# Editing a nanobody against a HEAT repeat protein

The target is a HEAT repeat domain-containing protein from Candidatus Yanofskybacteria, possibly just one domain of it.

Target sequence: MTTPERISQKSKIGNEIPLTDRNLIQSELIKEFCRIMEISDPQEMQVCAIDWIGKYADNIDQLDTHLTKEYLRLVESGASQELRLNALKKIQNQLAELDKLYG

Starting nanobody, numbered sequentially along the chain: QVQLVESGGGLVQPGGSLRLSCAASGIISDIVSMGWYRQAPGKQRELVARSLGEGYPIYADSVKGRFTISRDNDKSTVYLQMNSLKPEDTAVYYCNILLRNPRTGGYSSSWGQGTQVTVSS

Predicted structure:
Amino acid sequence: MTTPERISQKSKIGNEIPLTDRNLIQSELIKEFCRIMEISDPQEMQVCAIDWIGKYADNIDQLDTHLTKEYLRLVESGASQELRLNALKKIQNQLAELDKLYG
Amino acid sequence: QVQLVESGGGLVQPGGSLRLSCAASGIISDIVSMGWYRQAPGKQRELVARSLGEGYPIYADSVKGRFTISRDNDKSTVYLQMNSLKPEDTAVYYCNILLRNPRTGGYSSSWGQGTQVTVSS
């Protein structure tokens, strides 16, 4: 699986990645998030989720940025594990809907 | 095997400063991110700061403006500069490193054994 950073480096200033390549990249990013959500240790899962959201969420077309901003806000404020997990599930649900469009 | 060596903890008065270091060694290709967490007695381990490599670091609200995370990629080392320390910063501080397997795309992380920071008058 390729990282968004490698793919982003191919899309120079002013140029866009073609839609079919873009759809494949976004589908792979969504699948990666789904794998993260299946990690059984909640602390380990959230380490990975913080990294994914901080790096890649802005690369997903049509993902509601209010959902990802809320998750990061809960992380920064030290909110409970239950609240942070509920926010991640909302993101997972939207990503699953978007994956039907890209996959 | 990845090994994490933490240092820089100790006892300090309120208002003091400490600098934590965490050096990663072993087979450490494809480091994705590094960060610091802390755990006080009776509390869950919580994020303090995380460096994503690119972009701005993520900080807990309780430490913003006082703590600064930085990385030395050449040495595979992450630092936490802690200024204006308060008694509520007292905790065991843990380094975490996130690795990605380039073949499978799978993630794994490693934790340090922790270093005690105690802030008391």

All structures and binding effects described here come from computer prediction, not from experiments.

## Mutant 1

Problem: What does L98P do in the binder's CDR3?

Solution: The mutant is predicted to bind more tightly and becomes the incumbent, the best design so far. Leucine rested against target C48 and D51; proline keeps only D51. Binder I58 and Y59 gain contacts with target E76, while contacts with target K55 and Q43 are lost and binder R100 nears like-charged target R35. Proline may stiffen the loop, favoring this adjusted fit.

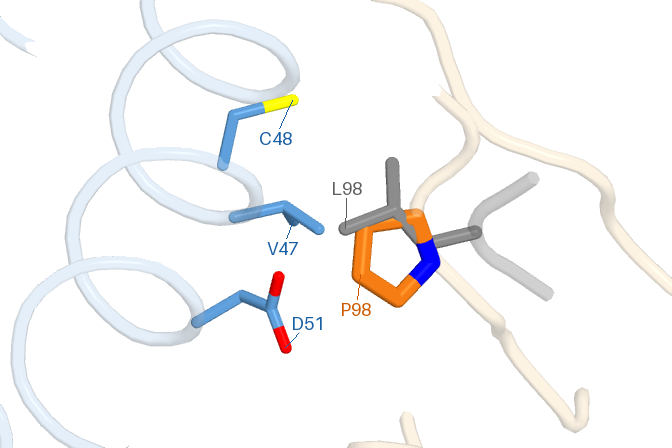
L98P beside target V47, C48 and D51, with the old side chain gray, the new orange and the target blue. Throughout, dashed lines are the polar contacts of just the one model drawn; only those that persist from model to model count as bonds in the text.

## Mutant 2

Problem: How does G105D, also in CDR3, fare?

Solution: It is predicted to bind far more weakly. Glycine only grazed target R35, and although aspartate could in principle pair with arginine, no reliable complex emerges. The loop may need glycine's backbone freedom.

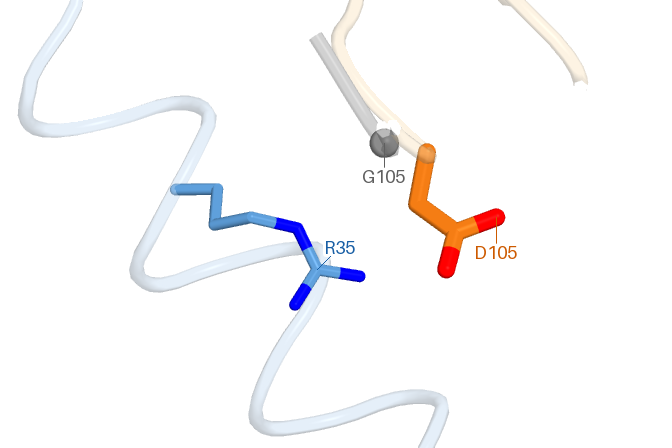
G105D near target R35.

## Mutant 3

Problem: What follows from P98L/S109R, both in CDR3?

Solution: The pair is predicted to bind much more weakly, with no settled placement. It removes the helpful proline and replaces a serine whose side chain and backbone both hydrogen-bonded to target E44. Arginine complements that charge but may be too long.

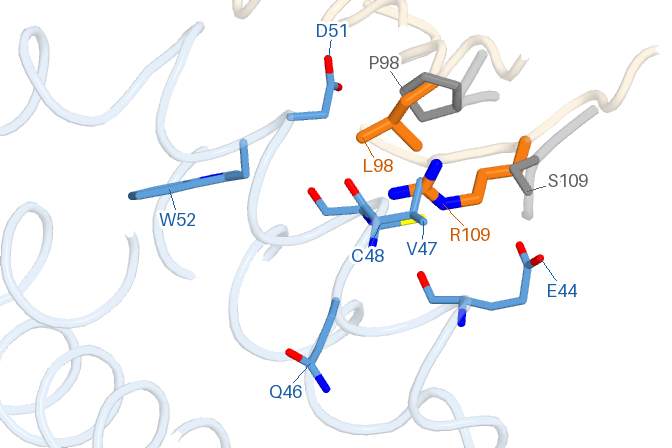
P98L/S109R overlaid on the incumbent's pose, near target E44, C48 and D51.

## Mutant 4

Problem: Suppose P98L accompanies a CDR2 edit, giving L52F/P98L?

Solution: Predicted binding is far weaker, and the docking is uncertain. Binder L52 lay against target G54, where a helix lacks a side chain. An aromatic ring may fit poorly there, but losing the proline could also be responsible.

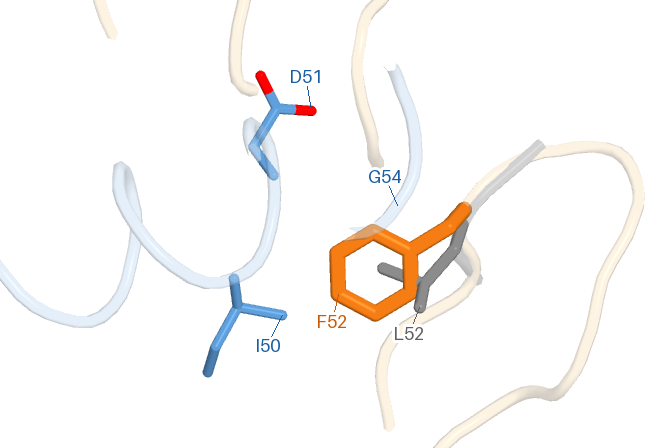
L52F overlaid on the incumbent's pose, near target I50, D51 and G54.

## Mutant 5

Problem: What about S33D/S109G, in CDR1 and CDR3?

Solution: This mutant is predicted to bind far more weakly and finds no dependable position. The serines hydrogen-bonded to target D51 and E44, respectively. Aspartate would face a like charge and glycine has no hydroxyl, so either could hurt.

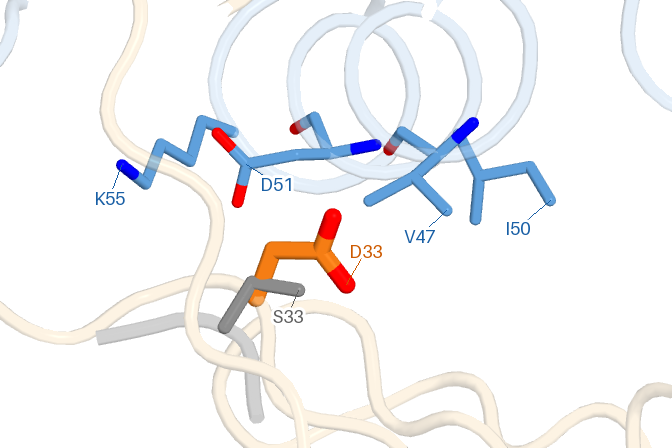
S33D overlaid on the incumbent's pose, near target D51 and K55.

## Mutant 6

Problem: What happens with L52Q alone?

Solution: It is predicted to bind more weakly. Glutamine still sits against target G54, but binder Y59 loses its backbone hydrogen bond to target E76, and binder D61 leaves target S77. A nonpolar side chain seems to seat CDR2 better.

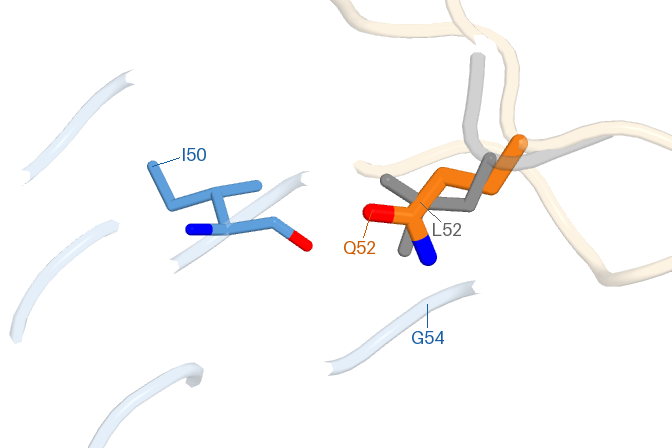
L52Q beside target I50 and G54.

## Mutant 7

Problem: How does CDR1 respond to I31L?

Solution: The nanobody is predicted to bind much more weakly, with no trustworthy pose. Isoleucine had no steady hold on the target, so contacts do not explain this. Its branching might help shape the loop.

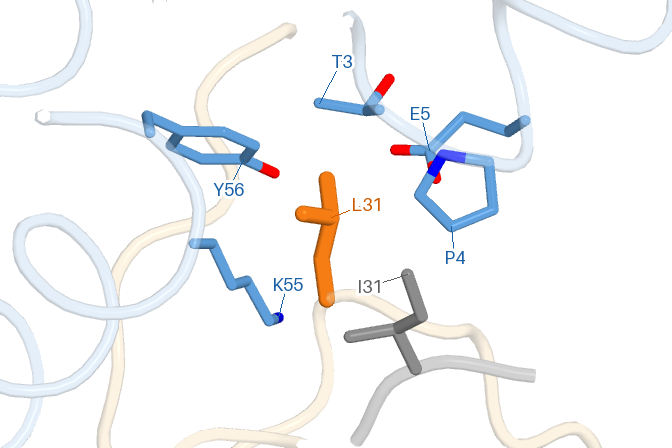
I31L overlaid on the incumbent's pose, near target K55 and Y56.

## Mutant 8

Problem: What does S33A do by itself?

Solution: Binding is predicted to be far weaker, and no convincing complex forms. Alanine removes just the hydroxyl that bonded to target D51. Aspartate could not donate that hydrogen bond either, suggesting that this position needs a donor.

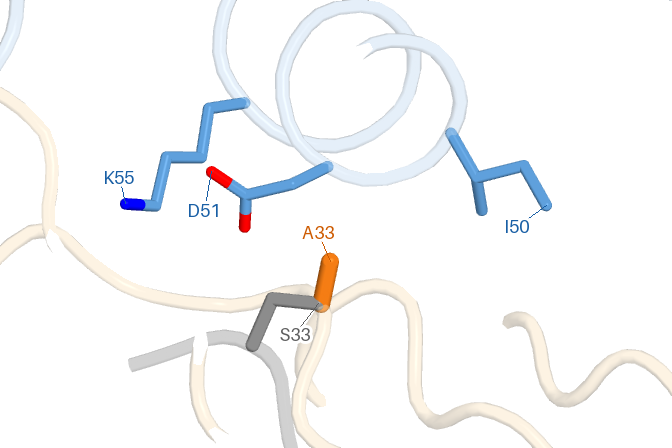
S33A overlaid on the incumbent's pose, near target I50, D51 and K55.

## Mutant 9

Problem: Where does Y107R/S109N take CDR3?

Solution: It is predicted to bind far more weakly, without a reliable arrangement. Tyrosine covered target E32, I36 and C48 and hydrogen-bonded to E32. Arginine may replace that ring poorly, or asparagine may miss serine's geometry at target E44.

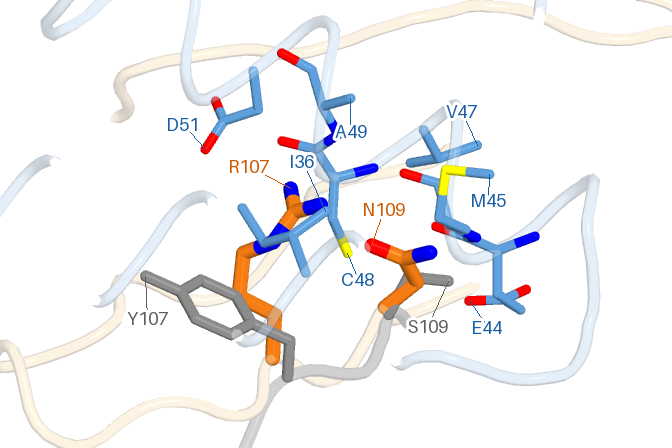
Y107R/S109N overlaid on the incumbent's pose, near target I36, E44 and C48.

## Mutant 10

Problem: What comes of R50D/R100P, in CDR2 and CDR3?

Solution: The result is predicted to bind much more weakly. Binder R50 brushed target V47 and I50, while R100 formed a salt bridge with target E32. The nanobody now docks differently, with D50 against target I25 and P100 skimming target R22. Positive charge may help it find the original, acid-rich site.

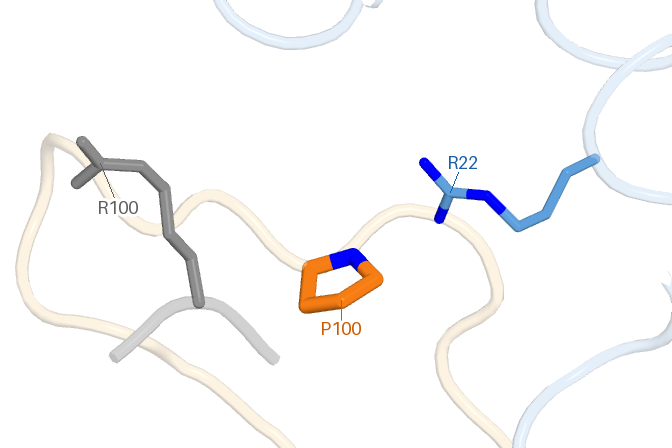
R100P near target R22, with the old binder overlaid on the new pose.

## Mutant 11

Problem: How about Y59L/N96D, again in CDR2 and CDR3?

Solution: This pair is predicted to bind far more weakly, its placement unresolved. Binder Y59 bonded to target E76 through the backbone, which leucine retains. N96 lightly touched target V47, where a charge may be costly, though neither edit is isolated.

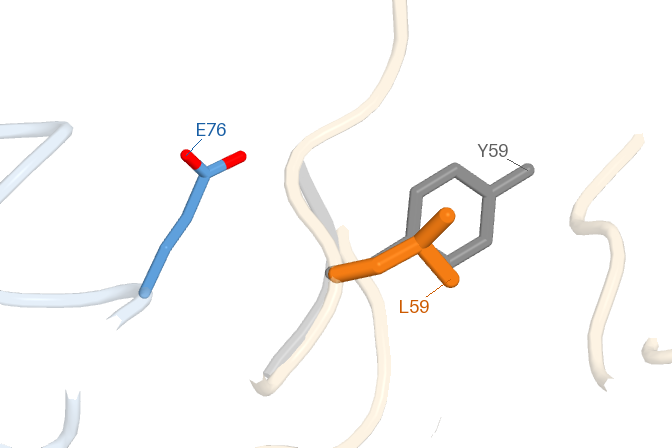
Y59L overlaid on the incumbent's pose, near target E76.

## Mutant 12

Problem: What is the effect of S108E in CDR3?

Solution: Much weaker binding is predicted, with no firm pose. Serine made glancing contact with target E44 and C48. Glutamate adds bulk and a negative charge that E44 plausibly repels.

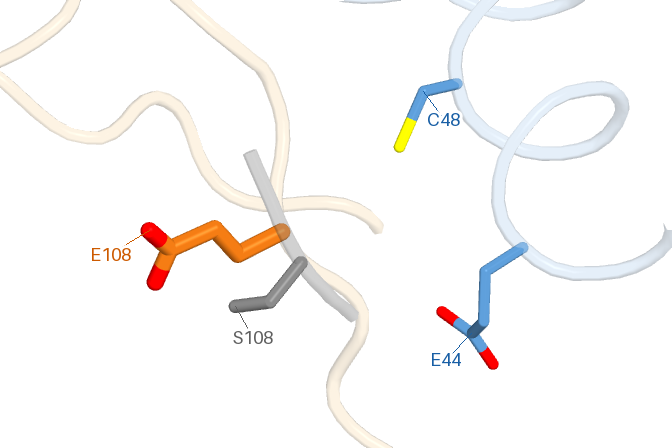
S108E overlaid on the incumbent's pose, near target E44 and C48.

## Mutant 13

Problem: What does V32L/P57A do, in CDR1 and CDR2?

Solution: It is predicted to bind more tightly and becomes the incumbent. Neither position steadily contacts the target, before or after. Binder S33 gains a hydrogen bond to target K55, while Y107 loses its bond to target E32. The benefit is probably indirect, through loop shape, and cannot be assigned to either edit.

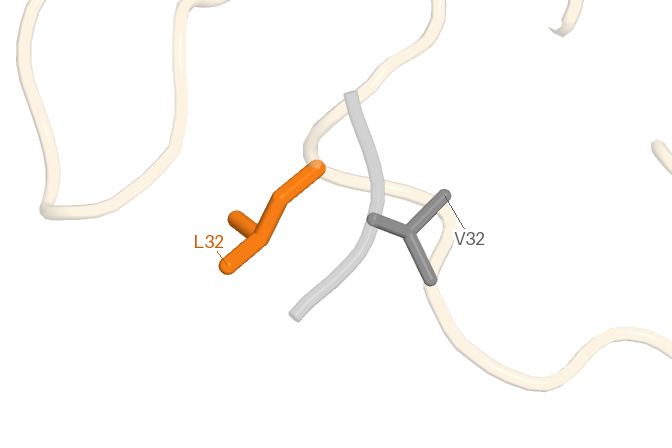
V32L, with no target residue close enough to draw.

## Mutant 14

Problem: How does L52F/G105P compare, in CDR2 and CDR3?

Solution: It is predicted to bind far more weakly and has no credible docking. Leucine nestled against target I50 and G54; glycine grazed target E32 and R35. The ring may crowd its site, or proline may overconstrain CDR3.

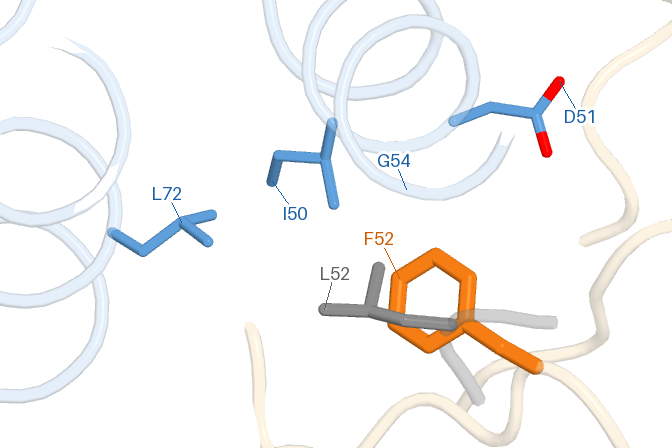
L52F overlaid on the incumbent's pose, near target I50, G54 and L72.

## Mutant 15

Problem: What happens to CDR2 with G53Y/Y59S?

Solution: The mutant is predicted to bind more tightly and takes over as incumbent. Y53 just reaches target G54, where glycine had no steady contact. Y59's contact with target E76 had become faint, and S59 restores the backbone hydrogen bond, although binder S33 loses target K55. Either edit might reseat the loop.

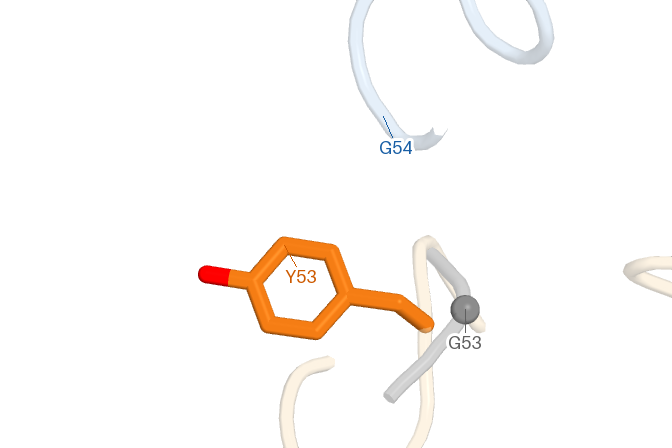
G53Y beside target G54.

## Mutant 16

Problem: What follows from R50K/Y53I, both in CDR2?

Solution: Binding is predicted to be much weaker, with the pose in doubt. Arginine leaned on target I50, and tyrosine skimmed target G54. Lysine preserves the charge, so side-chain shape at one or both positions probably matters.

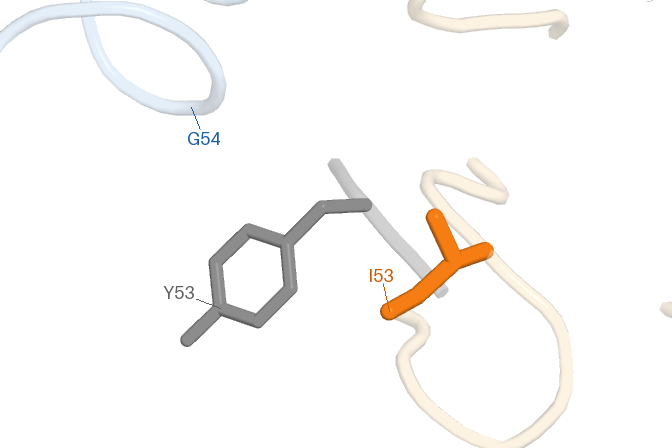
Y53I overlaid on the incumbent's pose, near target G54.

## Mutant 17

Problem: And I58T/S109A, in CDR2 and CDR3?

Solution: The pair is predicted to bind far more weakly and settles nowhere reliably. Threonine offers less nonpolar surface than the isoleucine lying against target E76, and alanine removes the hydroxyl bonded to target E44. Either loss could matter.

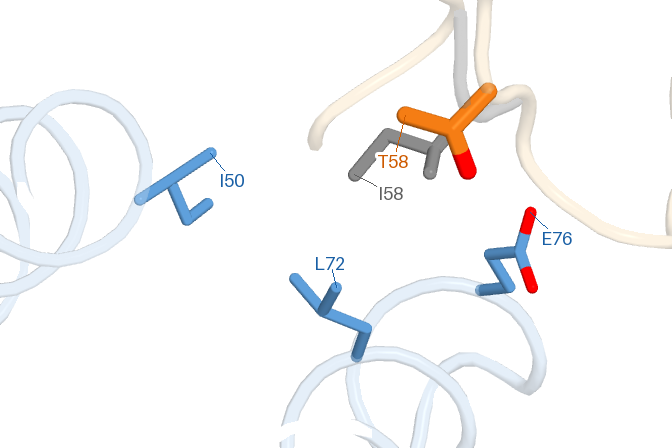
I58T overlaid on the incumbent's pose, near target I50, L72 and E76.

## Mutant 18

Problem: What does S59G/G105F do to those same loops?

Solution: It is predicted to bind much more weakly. G59 keeps the backbone bond to target E76, and F105 presses on target E32, which glycine barely reached. However, binder L47 and L52 lose target V75 and G54, respectively, suggesting a disturbed fit.

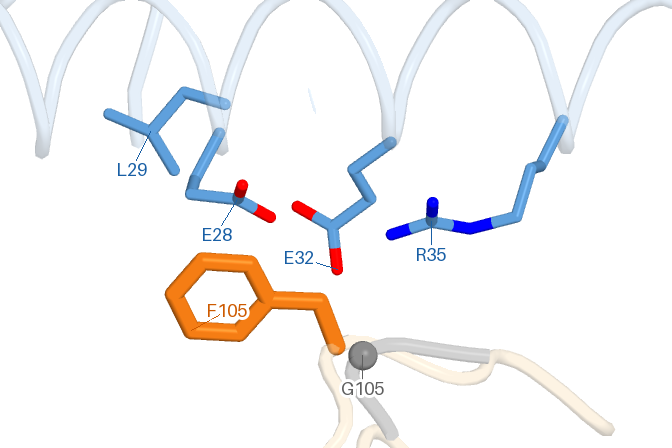
G105F near target E32 and R35.

## Mutant 19

Problem: What results from L52E/T104E, in CDR2 and CDR3?

Solution: The prediction is far weaker binding, without a dependable complex. Leucine rested on target G54, and threonine's backbone bonded to target R35. Two added negative charges may suit this acidic surface poorly.

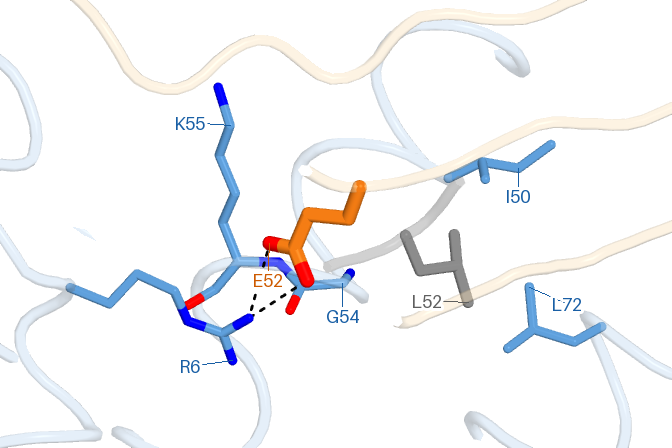
L52E overlaid on the incumbent's pose, near target I50, G54 and K55.

## What this target wants

The best design carries V32L/G53Y/P57A/Y59S/L98P. It has a confidently modelled interface and is predicted to bind far more tightly than the start.

Final sequence: QVQLVESGGGLVQPGGSLRLSCAASGIISDILSMGWYRQAPGKQRELVARSLYEGYAISADSVKGRFTISRDNDKSTVYLQMNSLKPEDTAVYYCNIPLRNPRTGGYSSSWGQGTQVTVSS

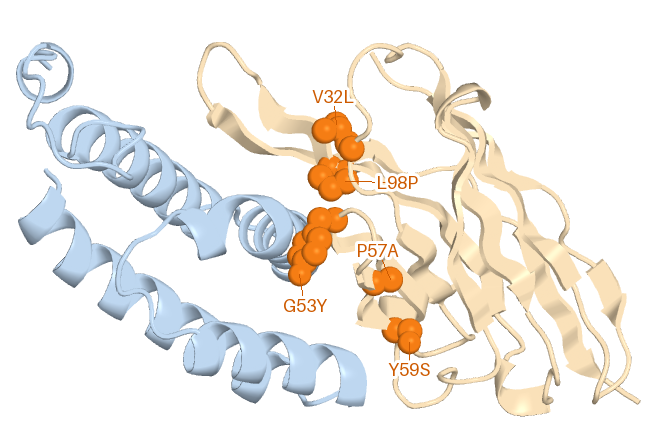
The final complex, with the target pale blue, the binder pale orange and changed side chains as orange spheres.

The predictions favor hydroxyls facing the target's helical acids: binder S33 and Y107 at D51, and binder S109 at E44. CDR3 also does best with P98 against target D51, flexible G105, and R100 pairing with target E32.

Nonpolar surfaces complete the fit. Binder L52 covers target G54, Y107 covers target I36 and C48, and framework Y37 and W111 meet target V47. Target E76 is held by binder I58, the backbones of S59 and D61, and a salt bridge from K64.

The predictions disfavor added acids, loss of the S33 hydroxyl and a polar residue at binder position 52. Replacing binder S109 or either arginine at 50 and 100 also looks risky, though those edits were never isolated. Even binder I31, without steady target contact, is best left alone.